# Fitting a nanobody to the surface of methyltransferase G

A binder to this site faces a mixed chemical problem. Leucine, valine and alanine side chains lie among glutamates and arginines, so covering the nonpolar surface means also accommodating charged groups that are costly to strip of water. The target was ribosomal RNA small subunit methyltransferase G from Actinomycetota, possibly a single domain of it, and the binder was a 126-residue nanobody.

Target sequence: MDGDRPRTLLDGSIAALSALLRELFLPPNLLSMLLAHAAAVAIDADRLGLVSERTIDAVVSRHTADSLLFALVKRPLPEDAWVDVGSGAGFPGLVLACCFPDARFTLVEPQKRRAGFLELQLHQLGLKNTEVLAARAVELEPVFDVATARALAEPLLALEALKSLVKPEGSVLLAVGDRAIAPPDATDLDVARAGVDSPGRIFMIAEARGGA

Starting nanobody: EVQLQASGGGLVQAGGSLRLSCAASGRTFKRRVMAWFRQAPGKEREFVTAIGGVGGSTSYTDSVKGRFTISRDNAKNTVYLEMNSLKPEDTAVYYCATIEFGSDFEEDENGATFYWGQGTQVTVSS

Co-folded model of the target and the binder:
Amino acid sequence: MDGDRPRTLLDGSIAALSALLRELFLPPNLLSMLLAHAAAVAIDADRLGLVSERTIDAVVSRHTADSLLFALVKRPLPEDAWVDVGSGAGFPGLVLACCFPDARFTLVEPQKRRAGFLELQLHQLGLKNTEVLAARAVELEPVFDVATARALAEPLLALEALKSLVKPEGSVLLAVGDRAIAPPDATDLDVARAGVDSPGRIFMIAEARGGA
Amino acid sequence: EVQLQASGGGLVQAGGSLRLSCAASGRTFKRRVMAWFRQAPGKEREFVTAIGGVGGSTSYTDSVKGRFTISRDNAKNTVYLEMNSLKPEDTAVYYCATIEFGSDFEEDENGATFYWGQGTQVTVSS
Repeated sequence: MDGDRPRTLLDGSIAALSALLRELFLPPNLLSMLLAHAAAVAIDADRLGLVSERTIDAVVSRHTADSLLFALVKRPLPEDAWVDVGSGAGFPGLVLACCFPDARFTLVEPQKRRAGFLELQLHQLGLKNTEVLAARAVELEPVFDVATARALAEPLLALEALKSLVKPEGSVLLAVGDRAIAPPDATDLDVARAGVDSPGRIFMIAEARGGA
Repeated sequence: EVQLQASGGGLVQAGGSLRLSCAASGRTFKRRVMAWFRQAPGKEREFVTAIGGVGGSTSYTDSVKGRFTISRDNAKNTVYLEMNSLKPEDTAVYYCATIEFGSDFEEDENGATFYWGQGTQVTVSS
């Protein structure tokens, strides 16, 4: 492959990821880990039905960078237990696990082939803070500090469902489309992304108790 | 696959009461969040109330707080909406709903599927 000119799009995606890592005060050497995951997703996308993107730059733009926005909204703390439901190819949960090795992550994906892909990624990336559950979210106990998901439709119902996964003092974090309206016990955050392919992402964050 | 059947709607005078029911299928009912939404003529469907699975926490939209009560009977796989002090603005088709997290091959859906019951009409006359 004579790869000079196609790399221009990838170089832009790398620059955007590097800027996000700097904004999060994270080491720039995490970039290789994130790109390795994005490459694995792009390679297996059709065979496993992971995402529609077929190139590393497209996966980075649509999914990897988007996943880091979760940490801008709520930063994983040391010893936090995070659960990512409907994790798919590992977005946002695997990306966050790479970046925050002192927190613990559980990736929940009911399709066994996709869960198997995630388990291979944990092994290949050397992640020791993460586990994969080939399970449905309704089978889980409310033992987590933070629950995450991405949901375009019916964000209020999705938010309420996430509350059932967290401790009474826990938090839920939901990425939605750009037109969602938060309920009174949630906060909307519009996180604009310079250099990523979208004007921003609205997040809803709420506490399970609704404010102690 | 979840199937939901809402019932109990009808015509009632303002100030009156109704109780809606939603029967759900499935072995995991007691862990599922269950919700009621409503859609008035010419308006978008809106969230009304939800009840969590574990712990049974509830949430309500502001316009129904103090008047509506959601509850569940896990032995019967049924969620209820008790509606008191009904107002003409409560007139709508009411839907019960739930959510399943997990990846389908739906490339832009972010791993959530929503299940909706058939609606039941509530009409509040002045």

Nothing was measured in a laboratory: the structures were predicted, and each effect was judged by the prediction model's score for the interface. Every round was made from, and compared with, the best design so far. Residues are numbered sequentially along each chain, without an antibody numbering scheme, and all replacements were in the nanobody.

## CDR3 and the target's nonpolar surface

In round 1, Phe114Met was superior by the score and was carried forward. The CDR3 phenylalanine had rested on the target's Ala153, Glu154 and Leu157, and methionine retained Glu154 and Leu157. A flexible nonpolar chain may have fitted more easily than a rigid ring, but packing was also lost elsewhere, so the contacts did not explain the gain.

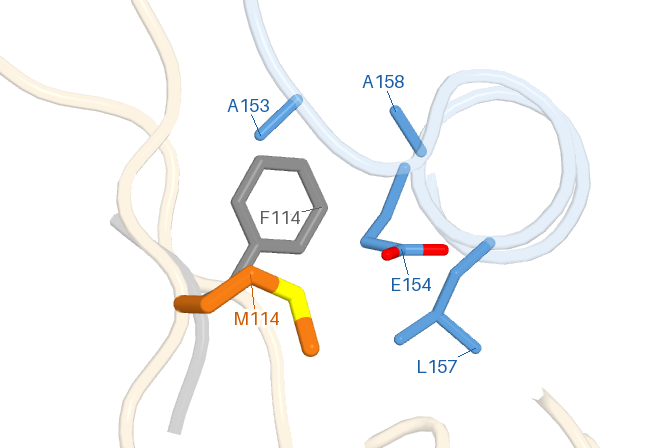
Phe114Met beside the target's Ala153, Glu154 and Leu157, with the old side chain gray, the new one orange and target residues blue. The close-ups each come from a single predicted structure, whose polar contacts are dashed; a bond that most other predictions lack is treated as absent in the text.

Round 2 tried Phe101Tyr, which scored as far inferior. The CDR3 ring had occupied a pocket lined by the target's Val85, Ala137, Ala149, Ala158, Ala161 and Leu162. With tyrosine, the model could not place the nanobody reliably. The added hydroxyl probably lacked room or a hydrogen-bond partner among those hydrocarbon side chains.

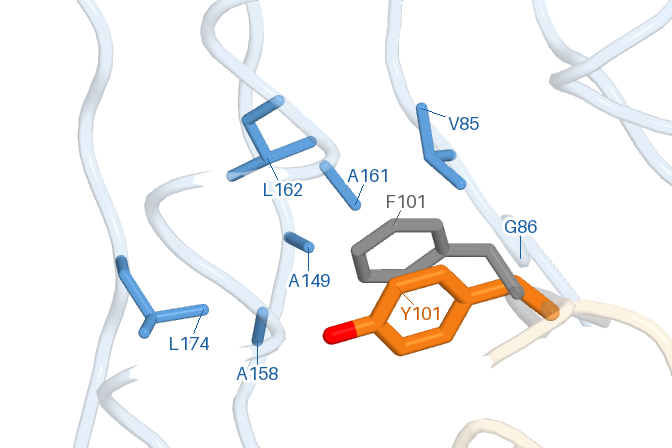
Phe101Tyr among the target's Val85, Ala149, Ala158, Ala161 and Leu162.

Ile99Thr and Phe105Asp, paired in CDR3 in round 3, were inferior by the score. Isoleucine had covered the target's Leu157 and Ala158, whereas threonine reached only Leu157. The backbone hydrogen bond from position 105 to the target's Arg114 also disappeared. Both replacements traded nonpolar bulk for polarity, and either could have been responsible.

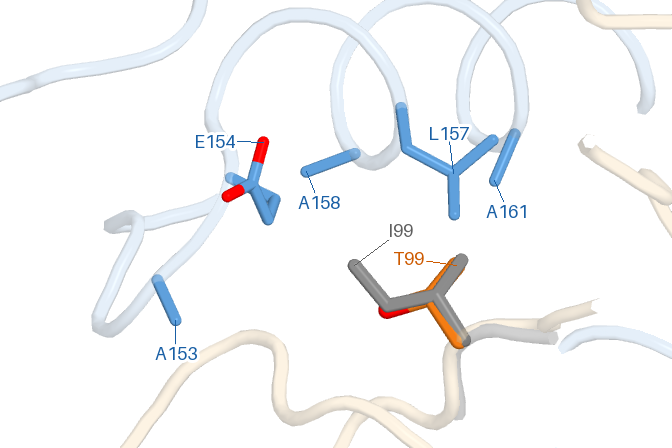
Ile99Thr near the target's Leu157 and Ala158.

The score also rated Gly102Pro, in round 4, inferior. Glycine had only grazed the target, while proline pressed against its Val85, Gly86 and Pro110. The nanobody's Glu100 gained packing on the target's Arg136, and its Arg31 lost packing on Val138. Proline restricts the backbone, which may have strained CDR3 beside the pocket despite the added contact.

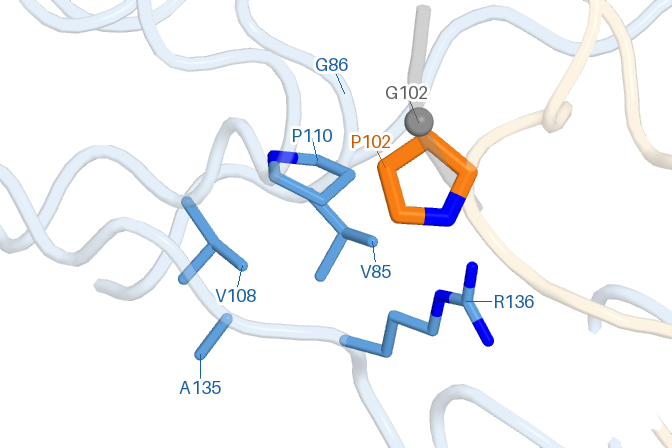
Gly102Pro near the target's Val85, Gly86 and Pro110.

## The loops around the target's Leu157 and Arg136

Gly52Ser, in round 5, left the score about level and was not adopted. This CDR2 glycine had brushed the target's Glu160. Serine found no lasting partner, and the nanobody's Ser57 lost its hydrogen bond to Glu160 at no evident cost.

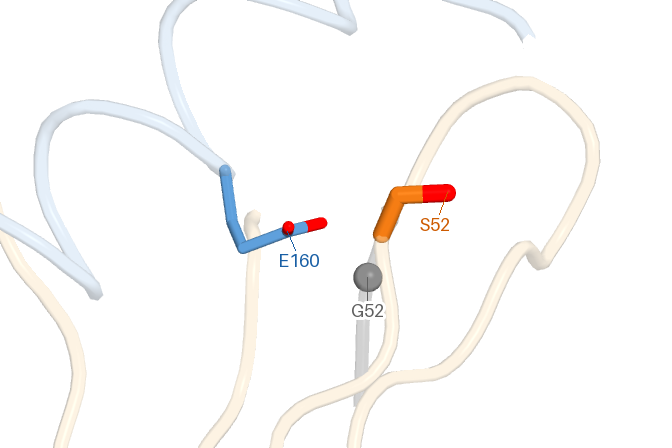
Gly52Ser near the target's Glu160.

Round 6 brought Glu100Leu, far inferior by the score. The CDR3 glutamate had made only marginal contact with the target's Arg136 in the best design so far, though the two had formed a salt bridge in the starting design. Leucine left no trustworthy model of the complex. Losing a negative charge near the arginine may have mattered more than that light contact suggested.

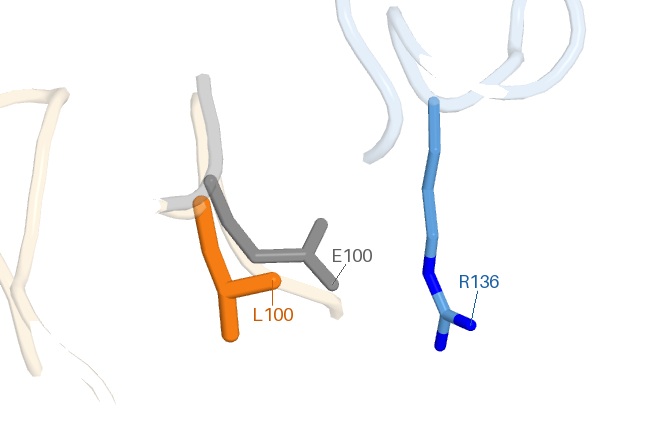
Glu100Leu beside the target's Arg136.

Ala35Tyr, in round 7, likewise scored as far inferior. The CDR1 alanine had sat directly against the target's Leu157, and tyrosine yielded no dependable binding arrangement. A space suited to a methyl group probably could not hold an aromatic ring.

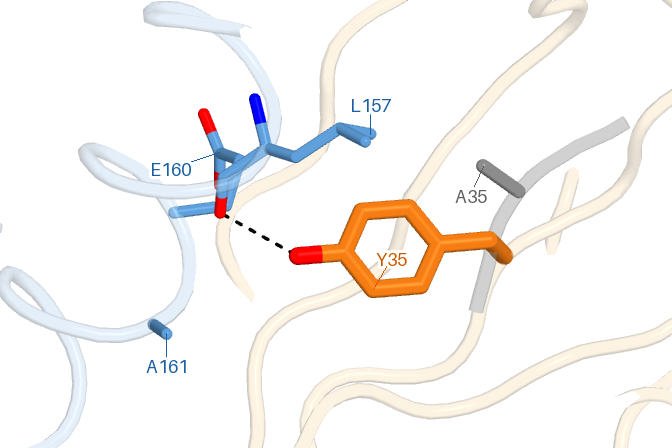
Ala35Tyr facing the target's Leu157, Glu160 and Ala161.

With Glu107Ser in round 8, the design was superior by the score and became the best design so far. Neither residue at this CDR3 position touched the target consistently. However, the nanobody's framework gained packing, with Phe37 on the target's Leu157 and Phe47 on Leu156 and Leu157. The effect was presumably indirect, perhaps because removing a charge from an acidic loop let it settle differently.

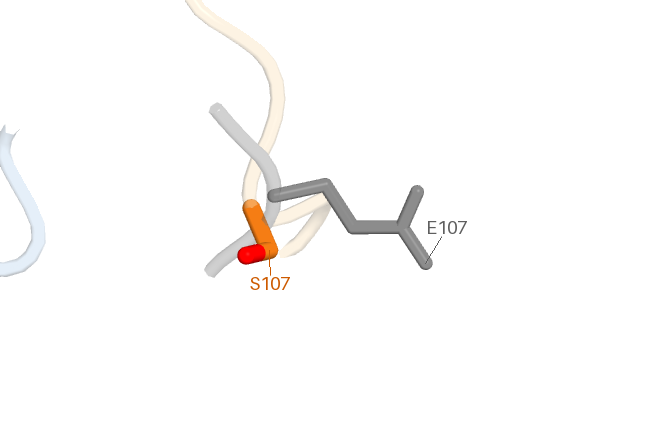
Glu107Ser, with no target residue close enough to be drawn.

## The Val85 pocket and the neighbouring helix

Round 9 combined Phe101Tyr with Glu109Gln, and the score judged the pair far inferior. The nanobody's Phe101 had still filled the pocket, while its Glu109 had packed on the target's Val51 and His63 and formed a salt bridge with Arg62, although it lay near the like-charged Glu53. The variant could not be positioned with confidence. Tyrosine alone had done similar harm earlier, so the effect of glutamine remained unknown.

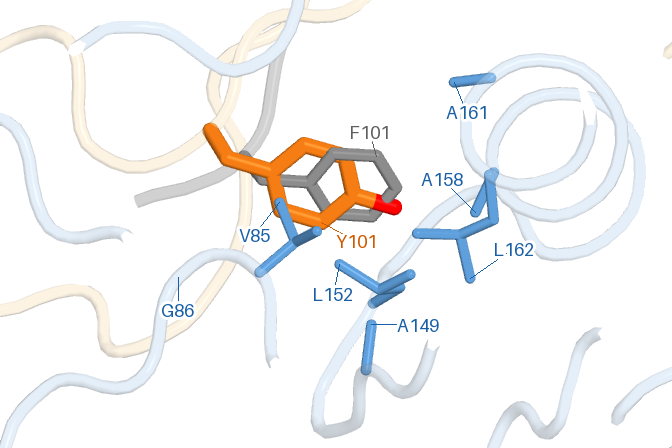
Phe101Tyr with the target's Val85, Ala149, Leu152, Ala158 and Leu162.

Ser59Ile made little difference to the score in round 10 and was set aside. In CDR2, isoleucine turned a glancing contact with the target's Leu156 into nonpolar packing. The nanobody's Thr28 and Ser57 gained contacts with the target's Glu139 and Glu160, respectively, while its Val54 lost packing on Ser164. These shifts may have balanced out.

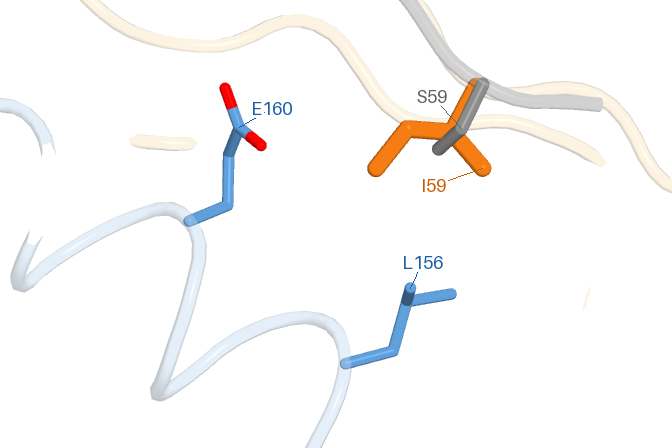
Ser59Ile near the target's Leu156 and Glu160.

In round 11, Ala50Thr with Phe101Ile scored about the same as the best design so far, which stayed in place. Threonine in CDR2 packed on the target's Leu156, which alanine had only skimmed. Isoleucine kept the pocket contacts with Val85, Ala158, Ala161 and Leu162 but lost Ala149. The pocket therefore seemed to accept a nonaromatic hydrocarbon, although threonine could have masked a cost.

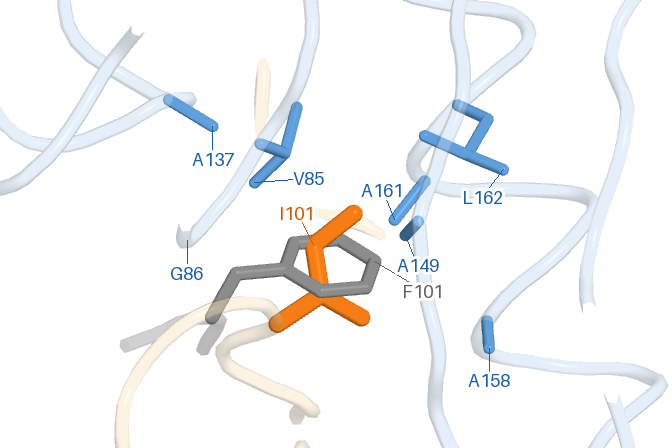
Phe101Ile among the target's Val85, Ala149, Ala158, Ala161 and Leu162.

Ser57Tyr and Phe101Asn, in round 12, proved far inferior by the score. The CDR2 serine had hydrogen-bonded to the target's Glu160 and the phenylalanine had filled the pocket, but the variant gave no credible complex. A polar amide would be expected to suit that pocket poorly, though the bulky tyrosine could also have contributed.

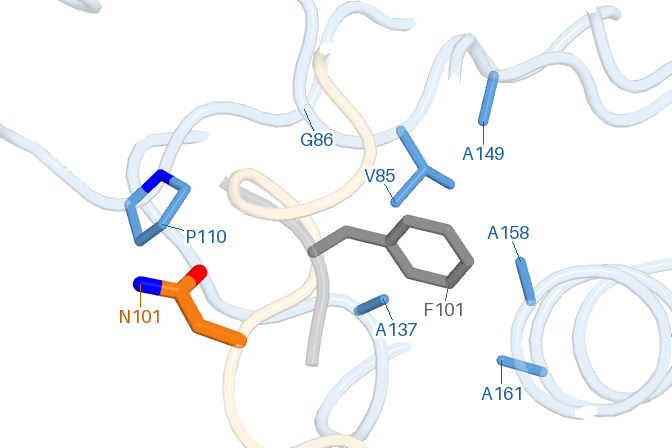
Phe101Asn near the target's Val85, Ala149, Ala158 and Ala161.

## The edges of the site and the CDR1 face

By the score, Asp104Gln in round 13 was inferior. The CDR3 aspartate had lightly touched the target's Gln111 and Arg114, and glutamine grazed only Arg114. Elsewhere, the nanobody's Phe47 lost the target's Leu156, while its Arg31 and Asp108 gained contacts with Leu140 and Ser52, respectively. A weaker electrostatic attraction to Arg114 was a possible cause.

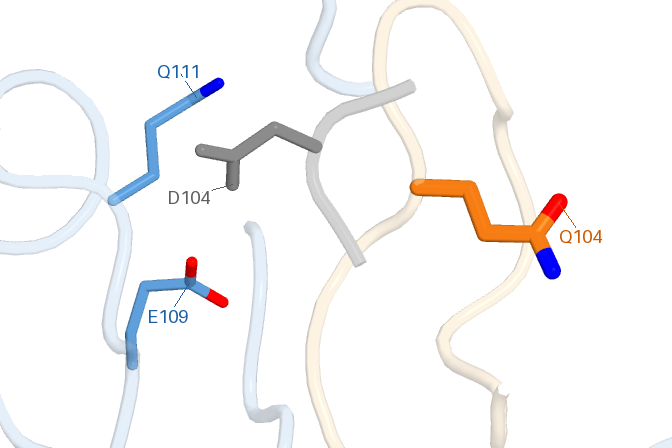
Asp104Gln near the target's Glu109 and Gln111.

Round 14 paired Ala35Leu with Asp104His, and the result was far inferior by the score. No reliable arrangement replaced the alanine's packing on the target's Leu157 or the aspartate's loose contact with Gln111 and Arg114. Crowding at position 35 and loss of charge at 104 both fitted earlier rounds, but their shares could not be separated.

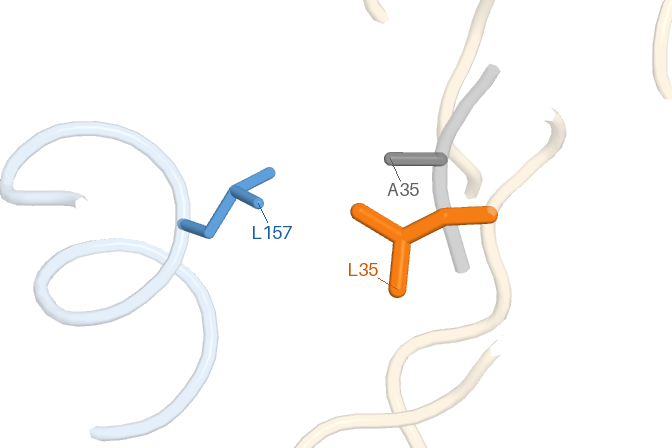
Ala35Leu facing the target's Leu157.

Val33Ala together with Gly55Arg, in round 15, scored as superior, and both were kept. Alanine in CDR1 preserved valine's packing on the target's Glu160 and Ala161. In CDR2, where glycine had lacked a steady contact, arginine hydrogen-bonded to the backbone of the target's Lys163 and Val166 and lay against Pro168. Its long side chain, rich in hydrogen-bond donors, was well suited to reaching backbone carbonyls.

The nanobody also shifted. Its Gly53 gained a backbone hydrogen bond to the target's Ser164, and its Ala50 took up packing on Leu157 as Phe37 and Phe47 lost it. The smaller alanine at 33 may have allowed this movement, but neither replacement was tested alone.

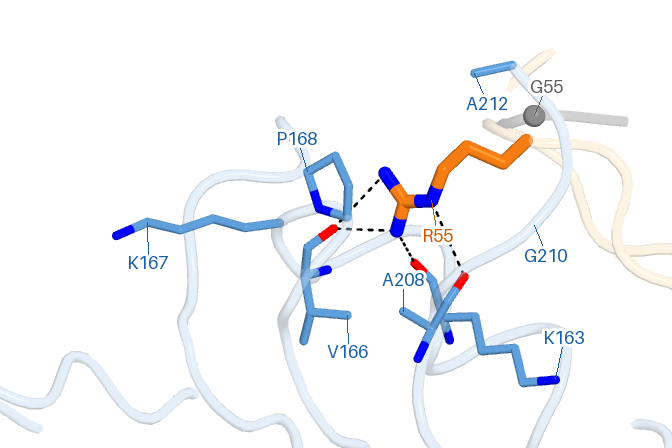
Gly55Arg near the target's Lys163, Val166 and Pro168.

## The assembled interface

The best design overall carried Val33Ala, Gly55Arg, Glu107Ser and Phe114Met. It was far superior to the start by the score, and its interface was predicted with confidence.

Final nanobody: EVQLQASGGGLVQAGGSLRLSCAASGRTFKRRAMAWFRQAPGKEREFVTAIGGVRGSTSYTDSVKGRFTISRDNAKNTVYLEMNSLKPEDTAVYYCATIEFGSDFESDENGATMYWGQGTQVTVSS

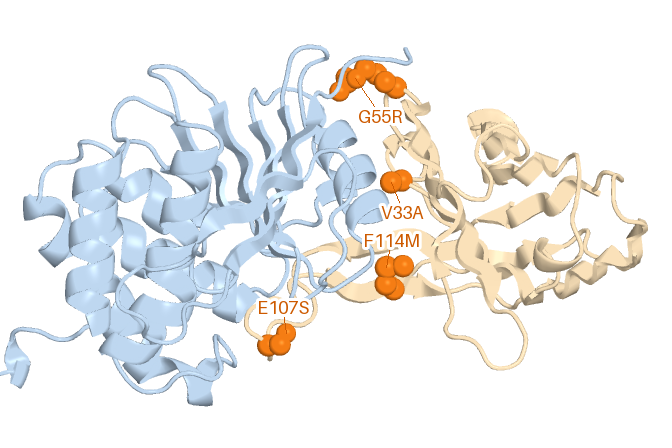
The final complex, with the target pale blue, the nanobody pale orange and the side chains that differ from the start as orange spheres.

## What this target wants from a binder

The predictions favored a closely fitted nonpolar core. Nanobody position 101 called for a hydrocarbon side chain in the pocket formed by the target's Val85, Ala158, Ala161 and Leu162: phenylalanine, or possibly isoleucine. Around the target's Leu157, the favored set was a small Ala35, a nonpolar Ile99 and a flexible Met114.

Around that core, the predictions favored acidic side chains at nanobody positions 100 and 104, near the target's Arg136 and Arg114, and serine over glutamate at 107. They also favored Ala33 and Arg55 as a pair, with the arginine reaching the target's backbone.

The changes to avoid, as modelled, were polar groups at 101, bulk at 35, proline at 102 and loss of the charge at 100 or 104. Extra contact alone, as at positions 59 and 102, brought no predicted gain in binding.